Swapping side chains on a nanobody against Immunity protein 51

The target is Immunity protein 51 from Micromonospora, or possibly one domain of it. The site combines largely hydrophobic strand residues, a helical patch bearing glutamates, and nearby loops.

Target sequence: MLDDPATFAPFVLLEYPHAPGTYCLILTNEQMEEVAERFEEAGAEGNGHDWEALAEAVVQTREPGLADDLSFTSESGTFAVNSTNLDALRRLASILHSAYHDEALLSALLRDAGPDTSVR

The binder is a 112-residue nanobody, numbered sequentially rather than by an antibody scheme.

Starting sequence: EVQLVESGGGLVQAGGSLRLSCVASGIRSISPLMAWYRQPPGNERDWVATIQMRDTYYADSVKGRFTVSRDNAKNTLYLQMNSLEPEDTATYYCWDYIRRIWGQGTLVTVSS

Computed backbone of the complex, before any changes:
Amino acid sequence: MLDDPATFAPFVLLEYPHAPGTYCLILTNEQMEEVAERFEEAGAEGNGHDWEALAEAVVQTREPGLADDLSFTSESGTFAVNSTNLDALRRLASILHSAYHDEALLSALLRDAGPDTSVR
Amino acid sequence: EVQLVESGGGLVQAGGSLRLSCVASGIRSISPLMAWYRQPPGNERDWVATIQMRDTYYADSVKGRFTVSRDNAKNTLYLQMNSLEPEDTATYYCWDYIRRIWGQGTLVTVSS
């Protein structure tokens, strides 16, 4: 069963109707704009590609075992990651949700994980 | 206030075509993940088609006959329905997966 919609807000965690057992974690441009300032301080726009780069860096440093379970399909207007492993998405969602709502954490993750070099 | 309004439904003979529109208002851009559902008389809503960014997906019963698309400049989702069958008779709804809102529906009736 999927989590309550508020658990990872404003990220949306859903199961695809055409592919039961495949899940997606999404963040859209309107919500990314709300925190873009932290990315801009790091030299990035704060778009879907930038969130993808951050998510990849977070996985590499904090949850490297998840990497094979995740498939990113982001565009500039949308951060999106897919998996058949719901728990993997929940773990990533938890970290990204915390970063979204805690600007000091977001800034630290952008600085420490190396997204500055990949999102420039 | 965000609203989805469907249009383009009507009465059509079997084998005919219709194009449904779903116009989104009160938003800057249509969501990247949108779908069409339909509710046949006396039944629950059934999934018809989904568009995710550029990718499209279809229920087996409509593959090859229906095409979902969107026009981001007009905040509009489309469903082109060809080779219509009486079994396609339903109220058609658009669905925004991100905002979790439904449109009010548009009735399609396919006569034999």

All structures and outcomes here come from computation, not from laboratory measurement.

At the start, binder R28, R54 and R99 form salt bridges with target E33, E75 and E30, respectively. Binder P32, L33, M53 and I98 rest on the strands, while W47, Q52, Y57 and Y97 meet the target loop from Y16 to H18. Each step alters the best design so far, called the parent sequence, and is compared with it. Swaps always refer to binder residues.

1. What happens with S29→Y in CDR1 and Y57→W in CDR2? The design ranks higher and becomes the parent sequence. Serine makes no steady contact, whereas tyrosine lies against target N29, E30 and E33 and hydrogen-bonds to E33. Tryptophan rests on target H18, as its predecessor does. The new helix contacts are the likelier cause, though this step cannot separate the swaps.

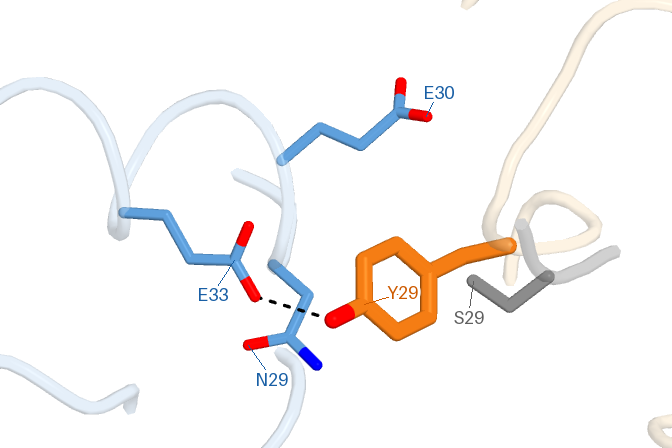
S29→Y beside target N29, E30 and E33, with the old side chain gray, the new one orange and target residues blue. These views use one predicted model apiece and draw its polar contacts as dashes; the description keeps to bonds found in a majority of the models.

2. How does I98→Y in CDR3 fare? It ranks far lower and is dropped. Isoleucine sits against target V12, I26 and T28; tyrosine keeps I26 but trades the others for L14 and T78. Binder Y29 also loses its hydrogen bond, and binder P32 leaves target T28. The ring may be too bulky for a spot that suits a compact, branched side chain.

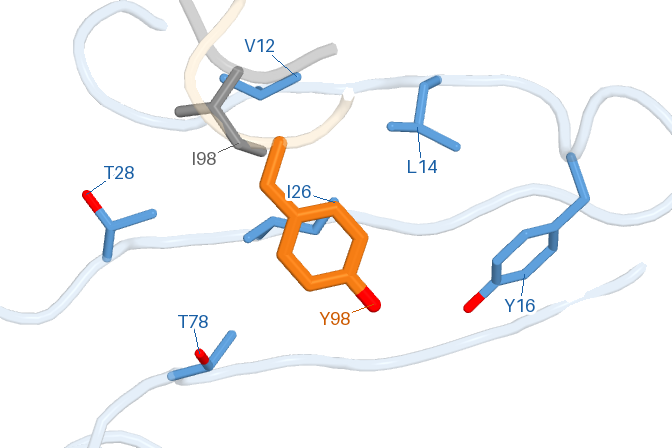
I98→Y with target V12, L14, Y16, I26, T28 and T78.

3. What do R28→I and Y29→H do together in CDR1? The predicted effect is negative, so the parent sequence stays. Neither new residue holds a steady contact. Isoleucine has no charge to pair with target E33, and histidine reproduces none of tyrosine's contacts along the helix. Either loss could contribute.

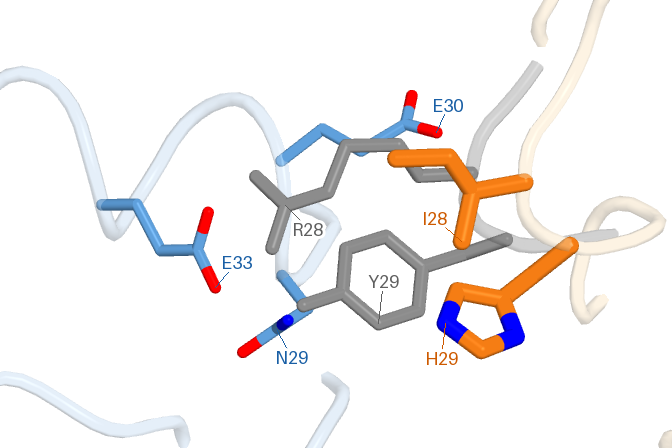
R28→I and Y29→H with target N29, E30 and E33.

4. Does pairing Y97→F with I98→Y in CDR3 help or hurt? The pair ranks lower and is set aside. Phenylalanine keeps target P17 and adds L14. Tyrosine at 98 touches target I26 and T28 but misses V12, and binder Y29 again loses its hydrogen bond. The drop is smaller than with I98→Y alone, suggesting that phenylalanine offsets some of the cost.

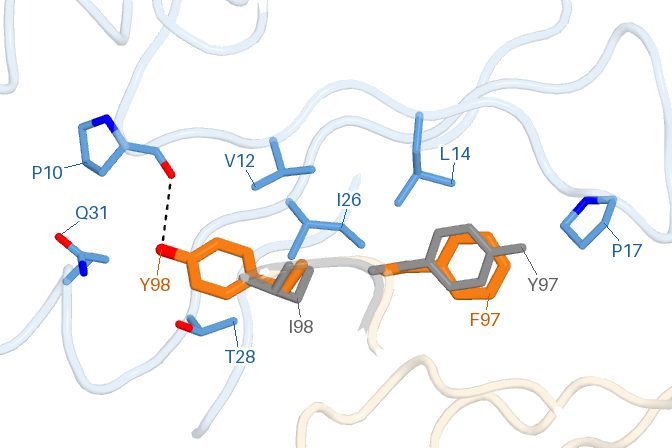
Y97→F and I98→Y with target P10, V12, L14, P17, I26, T28 and Q31.

5. What follows from W57→K in CDR2? This design is predicted to bind much more weakly and is discarded. Tryptophan rests against target H18, which lysine only grazes. A salt bridge appears between binder R70 and target E75, but binder Y29 and P32 lose contacts. A flexible, charged chain is probably a poor substitute for a flat ring beside histidine.

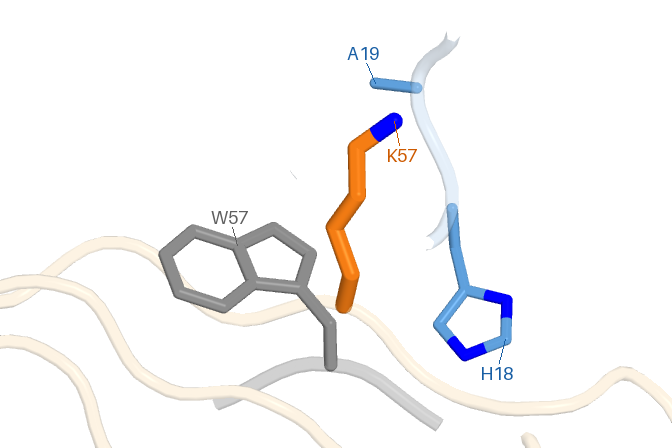
W57→K with target H18 and A19.

6. And W57→L with R99→K in CDR3? The result ranks lower, leaving the parent sequence in place. Leucine still touches target H18, and lysine keeps the salt bridge to target E30. However, binder Y29 loses its hydrogen bond and binder P32 leaves target T28. Keeping the same partners evidently need not preserve the surrounding fit, though which swap is responsible is unclear.

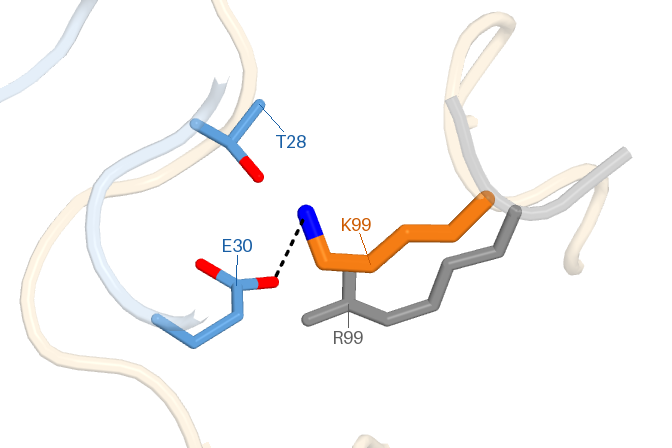
R99→K with target T28 and E30.

7. How does Q52→I in CDR2 combine with Y97→F? Their predicted effect is negative, and neither is carried forward. Isoleucine stays against target Y16 but cannot make glutamine's hydrogen bond, and it gains no new partner. Phenylalanine adds target L14 alongside P17, while binder I98 loses target I26. The uncompensated hydrogen bond is a plausible cost, but it is not tested alone.

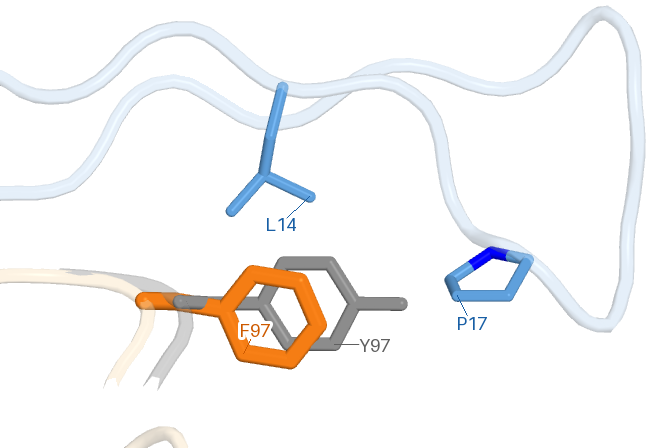
Y97→F with target L14 and P17.

8. What comes of R54→N in CDR2 and I98→P? The parent sequence ranks higher than this variant and is retained. Short, neutral asparagine gives up the salt bridge to target E75. Proline touches target I26 and T28 but not V12, and it may also constrain the CDR3 backbone. Binder Y29 and P32 lose contacts too, so several explanations remain open.

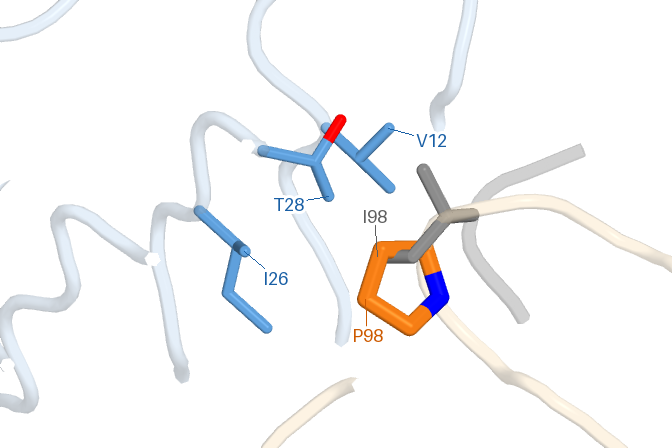
I98→P with target V12, I26 and T28.

9. What about I27→L and R28→N in CDR1? The design is predicted to bind more weakly and is not kept. Position 27 has no steady contact with either side chain. Asparagine loses arginine's salt bridge to target E33, and the neighboring binder Y29 loses its hydrogen bond to that glutamate. This suggests that arginine helps hold CDR1 against the helix, although leucine may play a part.

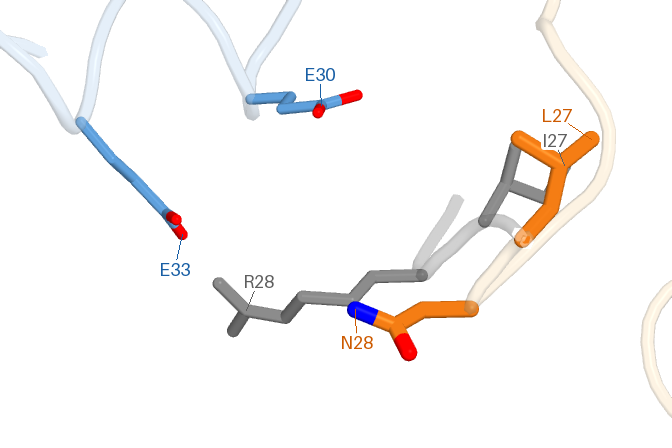
I27→L and R28→N with target E30 and E33.

10. Where do M34→L in CDR1 and Q52→F leave the design? It ranks higher, and both swaps enter the parent sequence. Phenylalanine gives up the hydrogen bond to target Y16 but stays against that ring and extends to C24 and I26. Binder W57 gains a hydrogen bond to target H18. Unlike isoleucine in step 7, phenylalanine may repay the lost bond by covering more hydrophobic surface. Position 34 has no steady contact before or after, but an indirect contribution cannot be excluded.

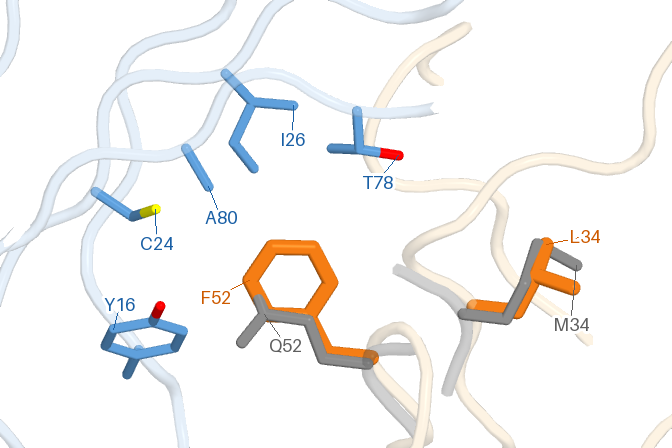
M34→L and Q52→F with target Y16, C24, I26, T78 and A80.

11. How does this parent sequence respond to I98→F? The predicted effect is strongly negative, and isoleucine stays. Phenylalanine keeps target I26 and T28 but exchanges V12 for L14. The binder shifts position, and its Y29 loses target E30 and E33. Since this ring has no hydroxyl, bulk or shape now seems a better explanation than polarity for tyrosine's result in step 2.

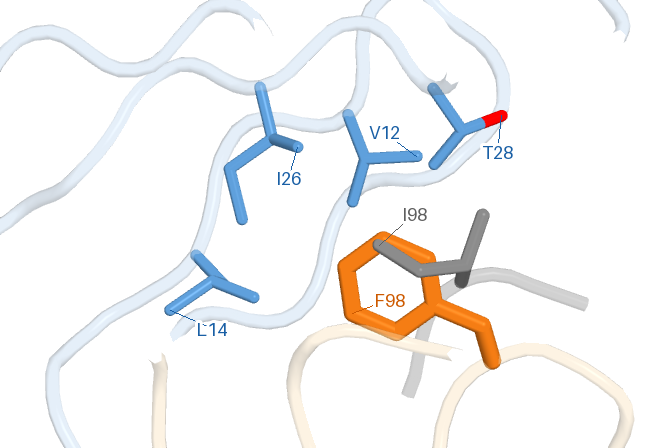
I98→F with target V12, L14, I26 and T28.

12. What is the effect of Y29→L with F52→G? The pair ranks far lower and is dropped. Leucine still meets target N29 and E30 but not E33, which also loses its salt bridge with binder R28. Glycine, having no side chain, gives up target Y16, C24 and I26. Losing contact in separate parts of the site probably explains the size of the fall.

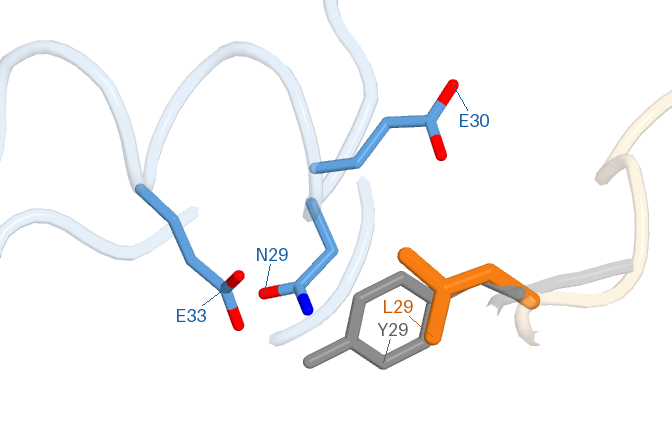
Y29→L with target N29, E30 and E33.

13. What does W57→Y do alone? The ranking is essentially unchanged, and the parent sequence keeps tryptophan. Tyrosine rests against target H18 without tryptophan's hydrogen bond, so that bond appears to matter little. Considering the lysine and leucine variants too, the useful feature here seems to be an aromatic ring.

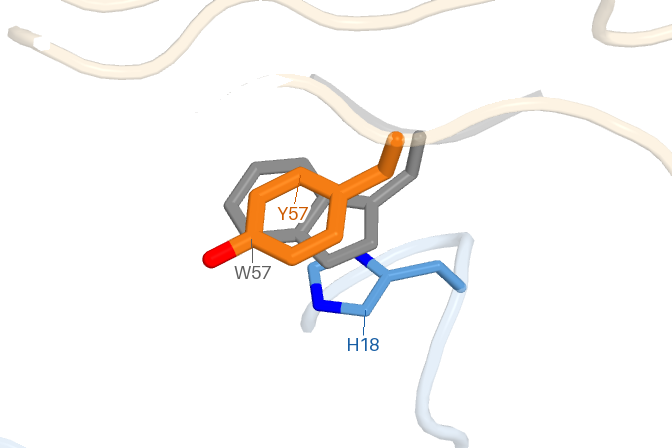
W57→Y with target H18.

14. And if Y29→S accompanies W57→Y? This version ranks lower and is set aside. Serine makes a backbone hydrogen bond to target E30 but loses tyrosine's contacts along the helix, including the bond to E33. Position 57 still touches target H18. Because W57→Y alone is neutral, the decline points to position 29 and supports crediting S29→Y in step 1.

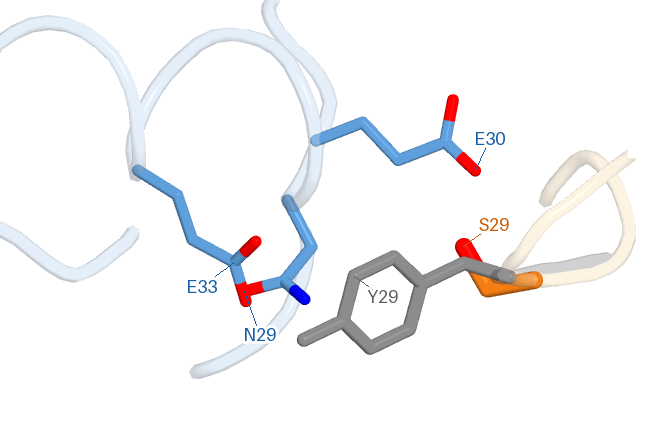
Y29→S with target N29, E30 and E33.

15. How do R28→T and Y29→I fare? Binding is predicted to be weaker, so the parent sequence stands. Threonine only brushes target E30, and isoleucine contacts E30 alone. Neither engages target E33, and a new contact between binder F52 and target A80 does not compensate. These shorter side chains lack the charge and reach that seem to suit this acidic helix.

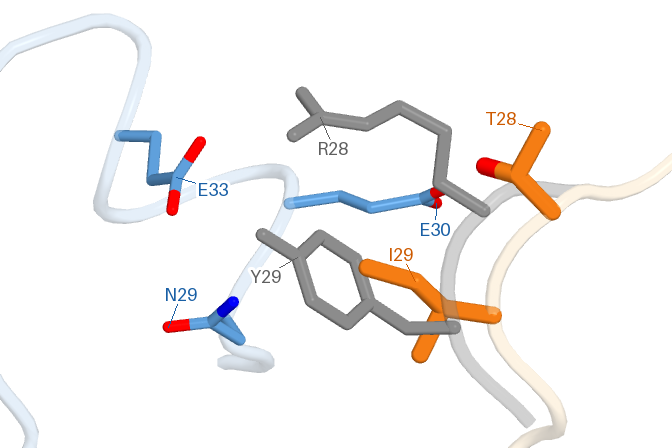
R28→T and Y29→I with target N29, E30 and E33.

16. What does Y97→F do by itself? It ranks higher and is kept. In this parent sequence tyrosine already touches target L14 and P17, and phenylalanine does the same, so the contacts do not explain the gain. Removing a hydroxyl may suit these nonpolar neighbors. The declines in steps 4 and 7 may therefore reflect the accompanying swaps, although the parent sequence differs.

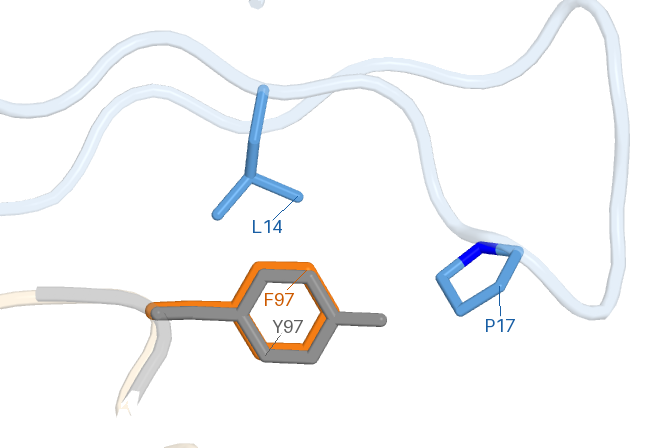
Y97→F with target L14 and P17.

The best design overall comes from step 16 and carries S29→Y, M34→L, Q52→F, Y57→W and Y97→F. It ranks far higher than the start, and its interface is predicted with confidence.

Final sequence: EVQLVESGGGLVQAGGSLRLSCVASGIRYISPLLAWYRQPPGNERDWVATIFMRDTWYADSVKGRFTVSRDNAKNTLYLQMNSLEPEDTATYYCWDFIRRIWGQGTLVTVSS

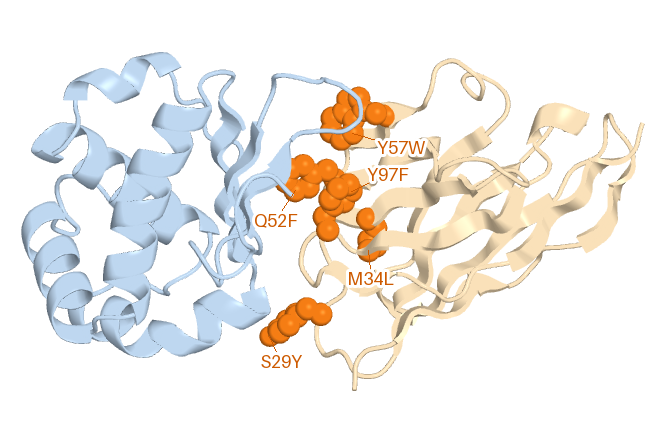
The final complex, with the target pale blue, the binder pale orange and side chains that differ from the start as orange spheres.

The predictions favor a binder with aromatic rings around a compact hydrophobic contact. Binder position 98 does best as isoleucine, against target V12, I26 and T28. Position 29 favors tyrosine, which lies along the helix and hydrogen-bonds to target E33. Position 57 accepts tryptophan or tyrosine beside target H18, and position 97 favors phenylalanine against target L14 and P17. Phenylalanine at 52, introduced together with leucine at 34, covers target Y16, C24 and I26.

The favored designs also keep binder arginines 28, 54 and 99 opposite target E33, E75 and E30, though none is tested alone. Binder P32, L33, W47, M53 and R100 make contacts but are never varied. The clearest things to avoid, according to the predictions, are aromatic rings at 98, lysine at 57, and swaps at 28 and 29 that leave target E33 without a partner.